Q: A lone cysteine sits where one helix gives way to a glycine-proline turn in our target, a BON domain-containing protein from Alphaproteobacteria. Its sequence is: MTVDETLQTNVLAELGCGPSVTAGHIGVTTKGGIVTLSGHVRNYMEKHAAERAAGRVKGVRTVVDQIEVRLPDHARRTDDESAATVVERLD

The starting nanobody, numbered sequentially along its chain, is: QVQLAESGGGLVQAGGSLRLSCAASGRTPLLPAMGWFRQAPGKERDFVAGIGVHGGSIYYADSVKGRFTITRDNYKNTLYLQMDSLKPEDTAVYYCKGGDPWLRGGFIYDVWGQGTLVTVSS

This is the structural model for those sequences.
């Protein structure tokens, strides 16, 4: 394996082996110690956890965090307190 | 598509041991990470242990450190969980987790097994 392929594998392992990150939609590319994270997660906590996890991997010089936060559709209709419906709406 | 199959669950007395296995099948390269989770009745699915490929990072939940050992055999593409000094609190359905590392730009998504029941009697 090349250095970049090894680094990519180690970043993917770090994202996937711990308790804190749901890694289902995160892409990892690597070149010359630069790790680019792409794809999407459901909240900012997951985004920041992925960035921190990638940064802990030996050989990572820079993390380029391009992960998009995409809230579930029902969460995007979050109330501004004035328009909220008490119960969750259908899908 | 990767498929995961757990085995090795059963009924055991407190203080006993079990070894769980999780075989990955299908058109699967080495998974970058695999792990075990468990779900007790009425509770959320909790992390137990995780392990990276090629002897990478190993993580344990505090509740199982020193009693459980996670290993993997990359040749057989099989994950193991050796559970020693079992307690009634370890009773749960144990799930294997992994991902396909080559899906869409070299990233994985979570794949779960069907679960294997471990019952620890006092």
């Amino acid at each position: 394996m090349t250095v970049d392929e090894t680094l990519q594998t180690n970043v993917l392992a770090e994202l996937g082996c711990g308790p804190s990150v749901t890694a289902g939609h995160i892409g990892v590319t690597t070149k010359g110690g630069i790790v680019t994270l792409s794809g999407h997660v459901r909240n900012y906590m997951e985004k920041h956890a992925a960035e921190r996890a990638a940064g802990r991997v030996k050989g990572v010089r820079t993390v380029v965090d391009q992960i998009e936060v995409r809230l579930p559709d029902h969460a995007r209709r979050t109330d501004d307190e004035s328009a909220a419906t008490v119960v969750e709406r259908l899908d | 598509q990767v498929q995961l199959a757990e085995s090795g669950g059963g009924l055991v007395q407190a203080g006993g041991s079990l070894r769980l296995s999780c075989a990955a099948s299908g058109r699967t390269p080495l998974l970058p990470a695999m792990g075990w989770f468990r779900q007790a009745p009425g509770k959320e699915r909790d992390f137990v242990a995780g392990i990276g490929v090629h002897g990478g990072s190993i993580y344990y939940a505090d509740s199982v450190k020193g009693r459980f050992t996670i290993t993997r055999d990359n040749y057989k593409n099989t994950l193991y969980l050796q559970m020693d000094s079992l307690k009634p609190e370890d009773t749960a359905v144990y799930y294997c987790k992994g991902g396909d590392p080559w899906l869409r730009g070299g990233f994985i998504y979570d794949v779960w097994g069907q679960g294997t029941l471990v019952t620890v009697s006092s």

How should I read your answers?

A: Every structure and binding change here is a computational prediction, not an observation. Each design is compared with the current lead, initially the starting nanobody, which has no reliable docking position.

Q: What is the expected effect of F to R at position 107, in CDR3?

A: F107 has no dependable contacts yet. Binding is expected to diminish. The nanobody remains unplaced, so contacts cannot explain why.

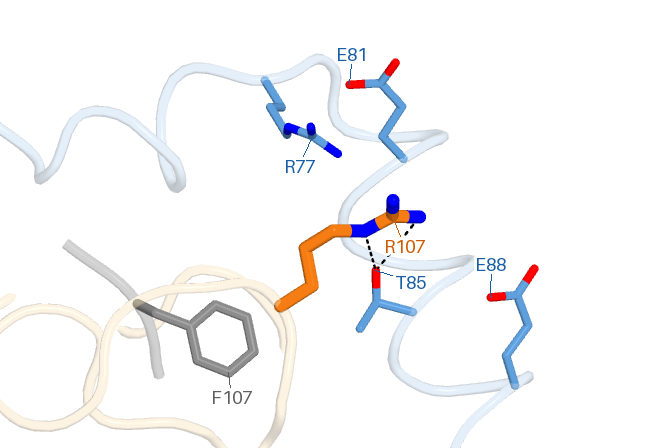
F to R at position 107 near target R77, E81 and E88, with the old binder overlaid on the new pose, the old side chain gray, the new orange and target residues blue. In every panel, a dashed line is a polar contact in that particular model; the text follows the consensus of the predictions, so the two can differ.

Q: Does H to W at position 54, in CDR2, tighten the hold?

A: H54 also lacks defined partners. Seemingly not; the predicted grip stays similar. The larger ring brings no settled pose, and the start remains the current lead.

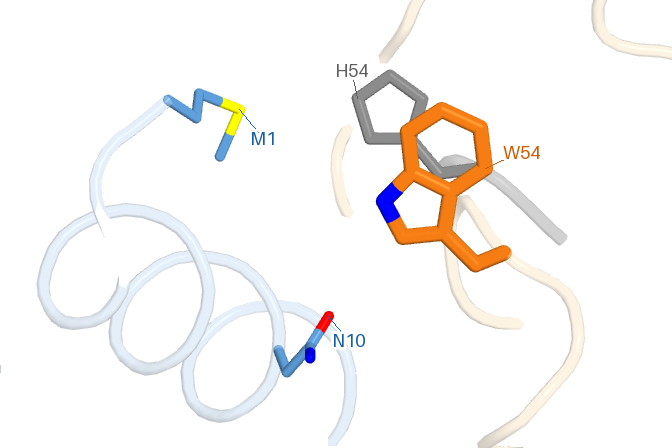
H to W at position 54, with target M1 and N10.

Q: With S to T at position 57, another unplaced CDR2 residue, is the complex more or less stable?

A: Less stable, the model predicts. Docking stays uncertain, leaving the cost of the extra methyl unexplained.

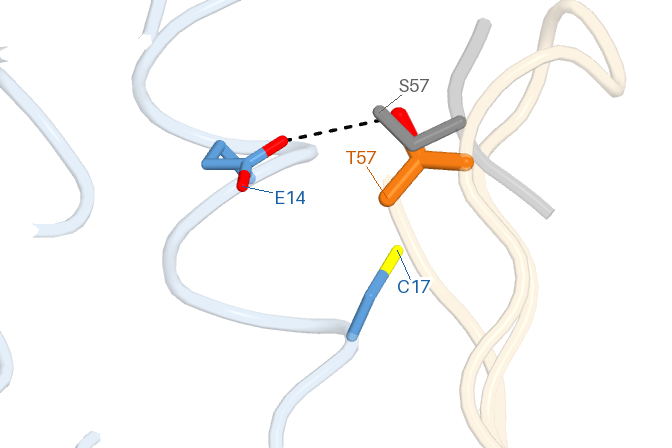
S to T at position 57, with target E14 and C17.

Q: How does affinity compare with G to V at position 50, in CDR2?

A: G50 has no known partner, and predicted affinity is lower with valine. Again there is no trustworthy pose to interpret.

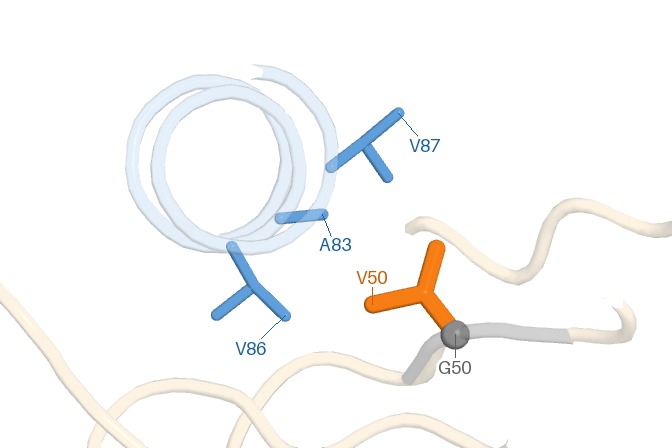
G to V at position 50, overlaid on the new pose near target A83, V86 and V87.

Q: What should we expect from G to N at position 52, also in CDR2?

A: G52 likewise has no established contacts. Binding is expected to improve greatly, and this becomes the current lead. The nanobody now docks convincingly, with N52 resting against target A13 and the cysteine, C17, and hydrogen-bonding to E14. A short amide probably supplies an anchor that glycine cannot.

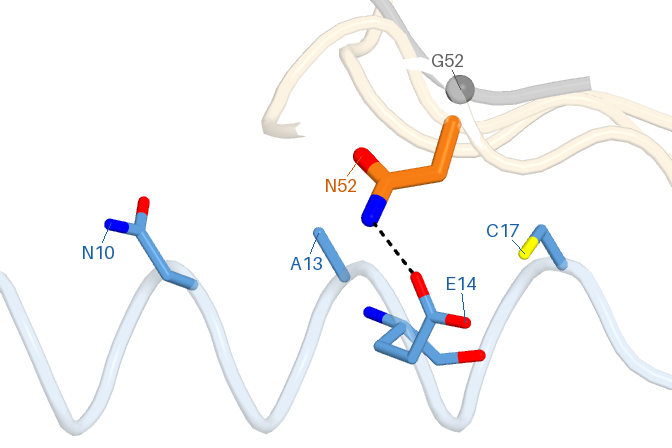
G to N at position 52, overlaid on the new pose with target N10, A13, E14 and C17.

Q: Do three CDR3 mutations together tighten the grip: L to R at position 103, F to R at position 107 and I to T at position 108?

A: L103 has no consistent partner, F107 lies against target H25, I26 and G27, and I108 meets L12 and A23. The predicted grip loosens sharply. The defined pose disappears, perhaps because hydrophobic packing is lost, though this design cannot apportion blame.

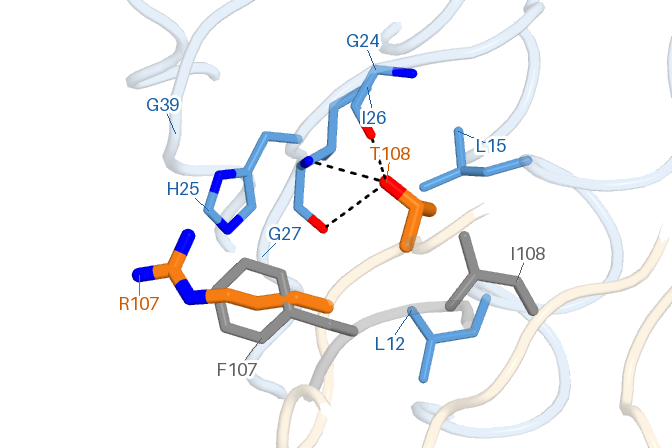
The mutations at positions 107 and 108, with target L12, H25, I26 and G27.

Q: How stable is the complex with A to G at position 33, in CDR1?

A: A33 nestles against target A13, G16 and C17. The modelled complex is far less stable, and docking becomes uncertain. That methyl probably fills a shallow spot, and glycine may also loosen the loop.

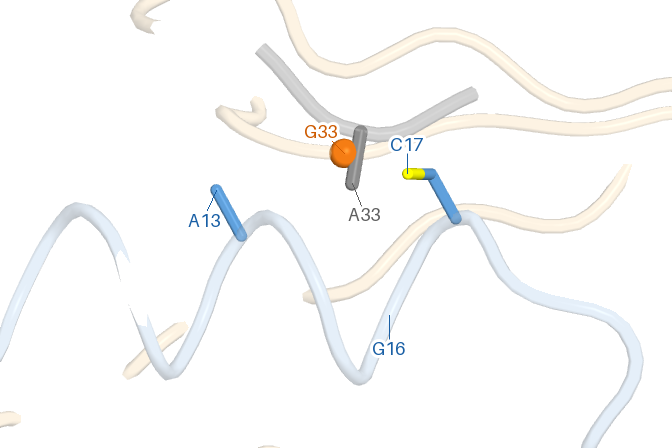
A to G at position 33, with target A13, G16 and C17.

Q: How does affinity compare with I to T at position 108 alone?

A: I108 contacts target L12 and A23, and predicted affinity is much lower without it. No reliable pose survives. Threonine is also branched, but seems too small and polar for this patch.

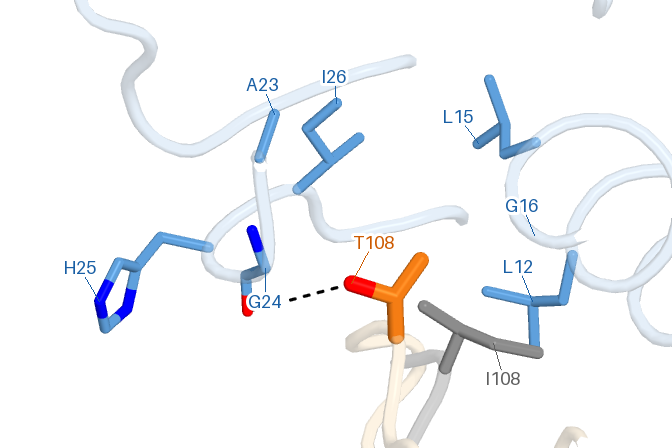
I to T at position 108, with target L12, A23 and I26.

Q: What is the expected effect of F to R at position 107 on the current lead?

A: The ring covers target H25, I26 and G27, and replacing it is expected to diminish binding. R107 still lies along I26 and G27 and hydrogen-bonds to the H25 backbone, but apparently this does not fully replace a flat aromatic face.

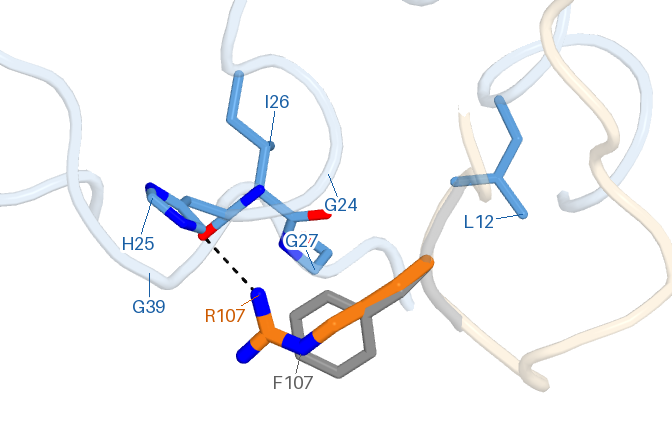
F to R at position 107, with target H25, I26 and G27.

Q: Does F to M at position 107, replacing that same ring, hold more tightly?

A: Seemingly not; the predicted hold is far weaker. The nanobody loses its defined placement. Hydrophobicity alone looks insufficient, perhaps because methionine offers neither a flat group nor arginine's hydrogen-bond donors.

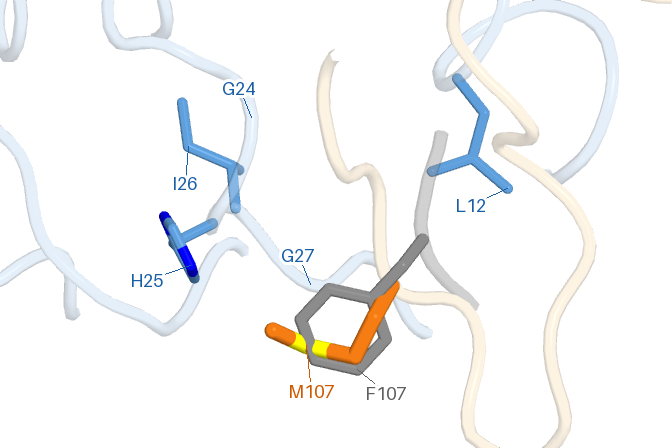
F to M at position 107, with target H25, I26 and G27.

Q: Would H to I at position 54 make the complex more or less stable?

A: H54 leans on target N10. The complex is predicted to be more stable, making this the current lead. I54 covers both T9 and N10, so a branched hydrocarbon may fit this helix face better. The pose also shifts: binder N52 gains a hydrogen bond to N10 and Y59 reaches P19, while contacts with target V21, E88 and R89 disappear.

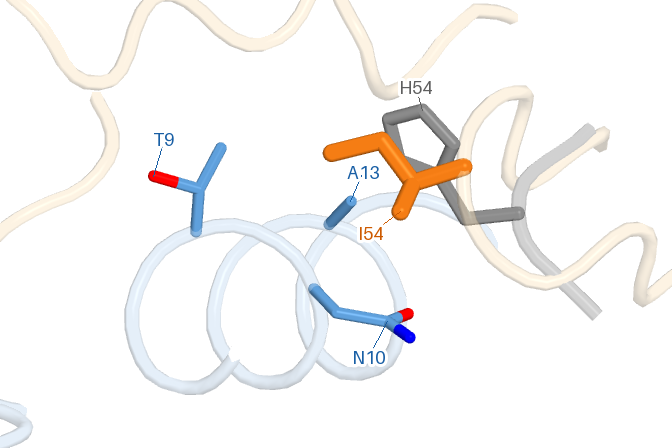
H to I at position 54, with target T9, N10 and A13.

Q: How does affinity compare after S to R at position 57, D to L at position 100 and F to R at position 107?

A: S57 hydrogen-bonds to target E14, D100 in CDR3 has no regular partner, and F107 covers H25 through G27. Predicted affinity is higher, and all three mutations enter the current lead.

R57 forms a salt bridge with E14, packs against target R56 and hydrogen-bonds to its backbone, despite their like charges. L100 makes no lasting contact, and R107 keeps I26 and G27. Binder L103 gains target Q8 and T9, while P32 leaves A13 and I108 leaves A23. The salt bridge is a plausible contributor, but no mutation can be credited individually.

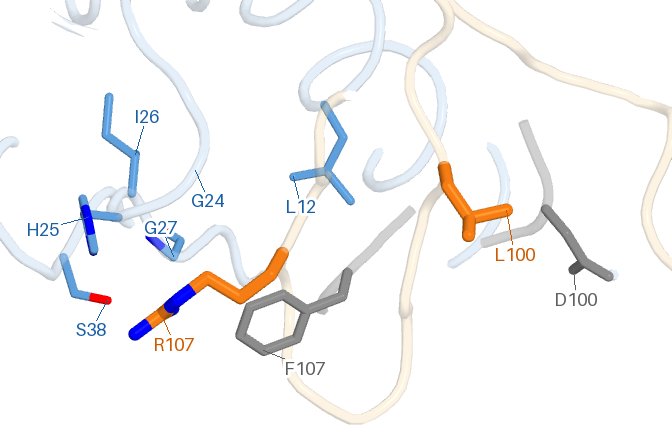
The mutations at positions 100 and 107, with target L12, H25, I26 and G27.

Q: What is expected from G to A at position 99, L to R at position 103 and I to T at position 108, all in CDR3?

A: G99 has no steady partner, L103 packs against target Q8 and T9 with a backbone hydrogen bond to Q8, and I108 touches L12. Binding is expected to diminish. T108 keeps L12 and binder N52 gains C17, but neither A99 nor R103 engages consistently. Losing the leucine's contacts may contribute.

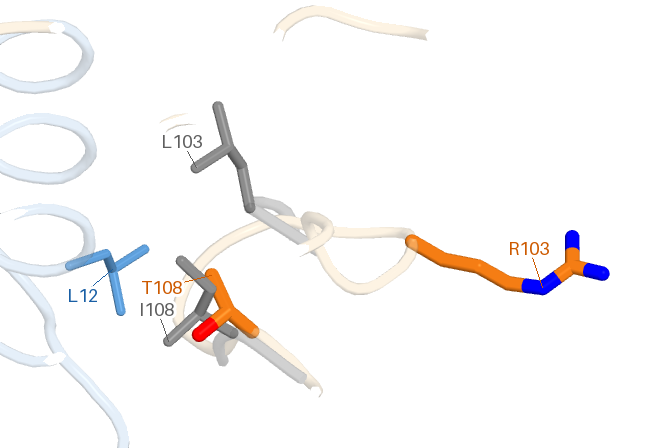
The mutations at positions 103 and 108, overlaid on the new pose with target L12.

Q: Does I to T at position 108 alone tighten the current lead's grip?

A: I108 rests on target L12. The predicted grip loosens greatly. T108 moves to G24, hydrogen-bonding with its backbone, and N52 gains C17, but binder L103 loses Q8 and T9. Isoleucine may help position the whole loop, a job the new polar bonds do not seem to replace.

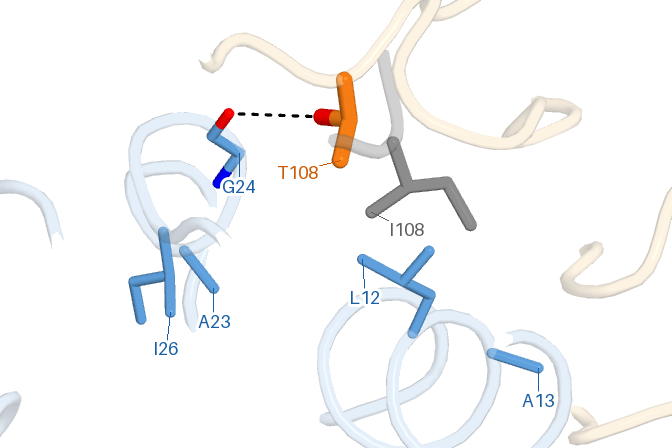
I to T at position 108, with target L12, A23 and G24.

Q: And stability with only G to A at position 99, that glycine without a partner?

A: Far less stable, as computed. A99 grazes target G16 and N52 gains C17, while binder R107 loses I26. The loop may need glycine's compactness or backbone freedom. Contacts do not explain why this mutation and the previous one each fare worse alone than in the triple design.

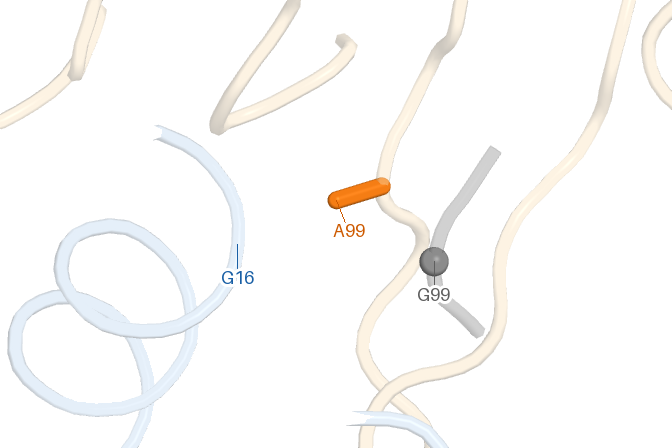
G to A at position 99, with target G16.

Q: How does affinity compare with I to D at position 51, in CDR2?

A: I51 only brushes target C17, yet predicted affinity is much lower. D51 forms a salt bridge with target R89, and nearby residues gain contacts, but binder Y59 loses G18 and P19, and N52 loses its bond to the N10 backbone. This isoleucine usually faces a nanobody's core, so a charge there may distort CDR2.

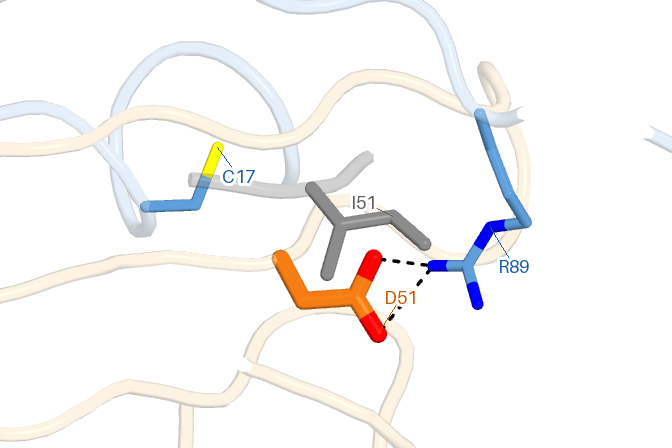
I to D at position 51, with target C17 and R89.

Q: What is the expected effect of P to T at position 32, in CDR1?

A: P32 sits against target T9. Binding is expected to fall steeply. T32 and I54 pick up target A13, and F37 reaches V21, but binder A33 loses A13 and N52 loses its hydrogen bonds to N10. Proline's rigidity probably keeps these neighbors aligned.

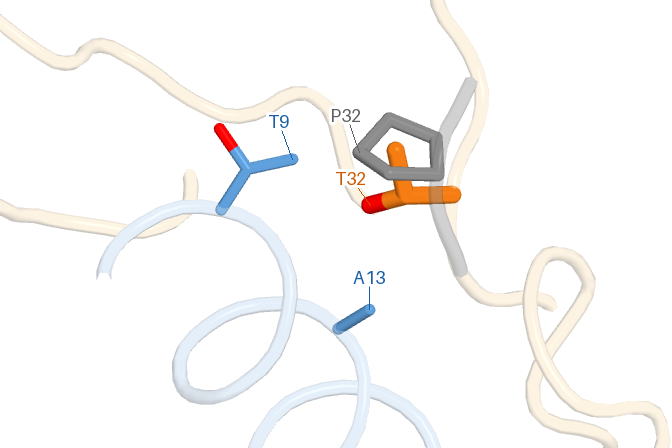
P to T at position 32, with target T9 and A13.

Q: Which design comes out best overall?

A: The one carrying N52, I54, R57, L100 and R107, with a confident interface and far better predicted binding than the start. Its sequence is: QVQLAESGGGLVQAGGSLRLSCAASGRTPLLPAMGWFRQAPGKERDFVAGINVIGGRIYYADSVKGRFTITRDNYKNTLYLQMDSLKPEDTAVYYCKGGLPWLRGGRIYDVWGQGTLVTVSS

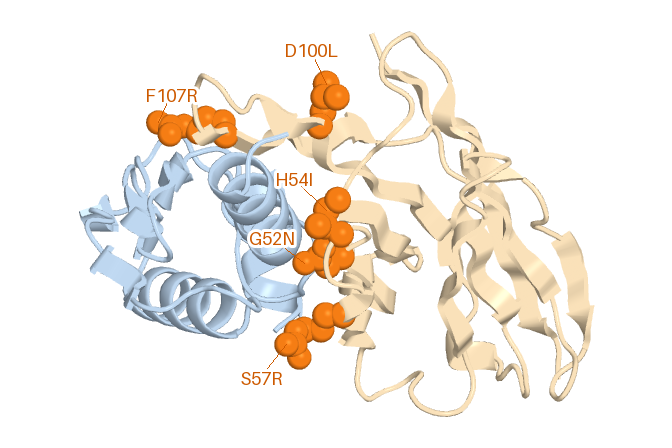
The final complex, with the target pale blue, the binder pale orange and side chains differing from the start as orange spheres.

Q: What does this target want from a binder?

A: The predictions favor close coverage of its helix from Q8 to C17. That means a short amide at binder position 52 for N10 and E14, a small methyl at 33 against A13, G16 and C17, and proline at 32 and isoleucine at 54 around T9. Binder R57 and Y59 also engage E14, framework F47 joins Y59 over G18 and P19, and K97 bonds to the G16 backbone.

In CDR3, they favor isoleucine at 108 against target L12, with L103 over Q8 and T9 and G106 pairing with the V28 backbone. Position 107 covers I26 and G27; phenylalanine does best in single comparisons, and arginine is carried forward only alongside other mutations.

They disfavor methionine at 107, threonine at 32 or 108, glycine at 33, alanine at 99 and aspartate at 51. A new hydrogen bond or salt bridge can still accompany weaker predicted binding when the surrounding fit is disturbed.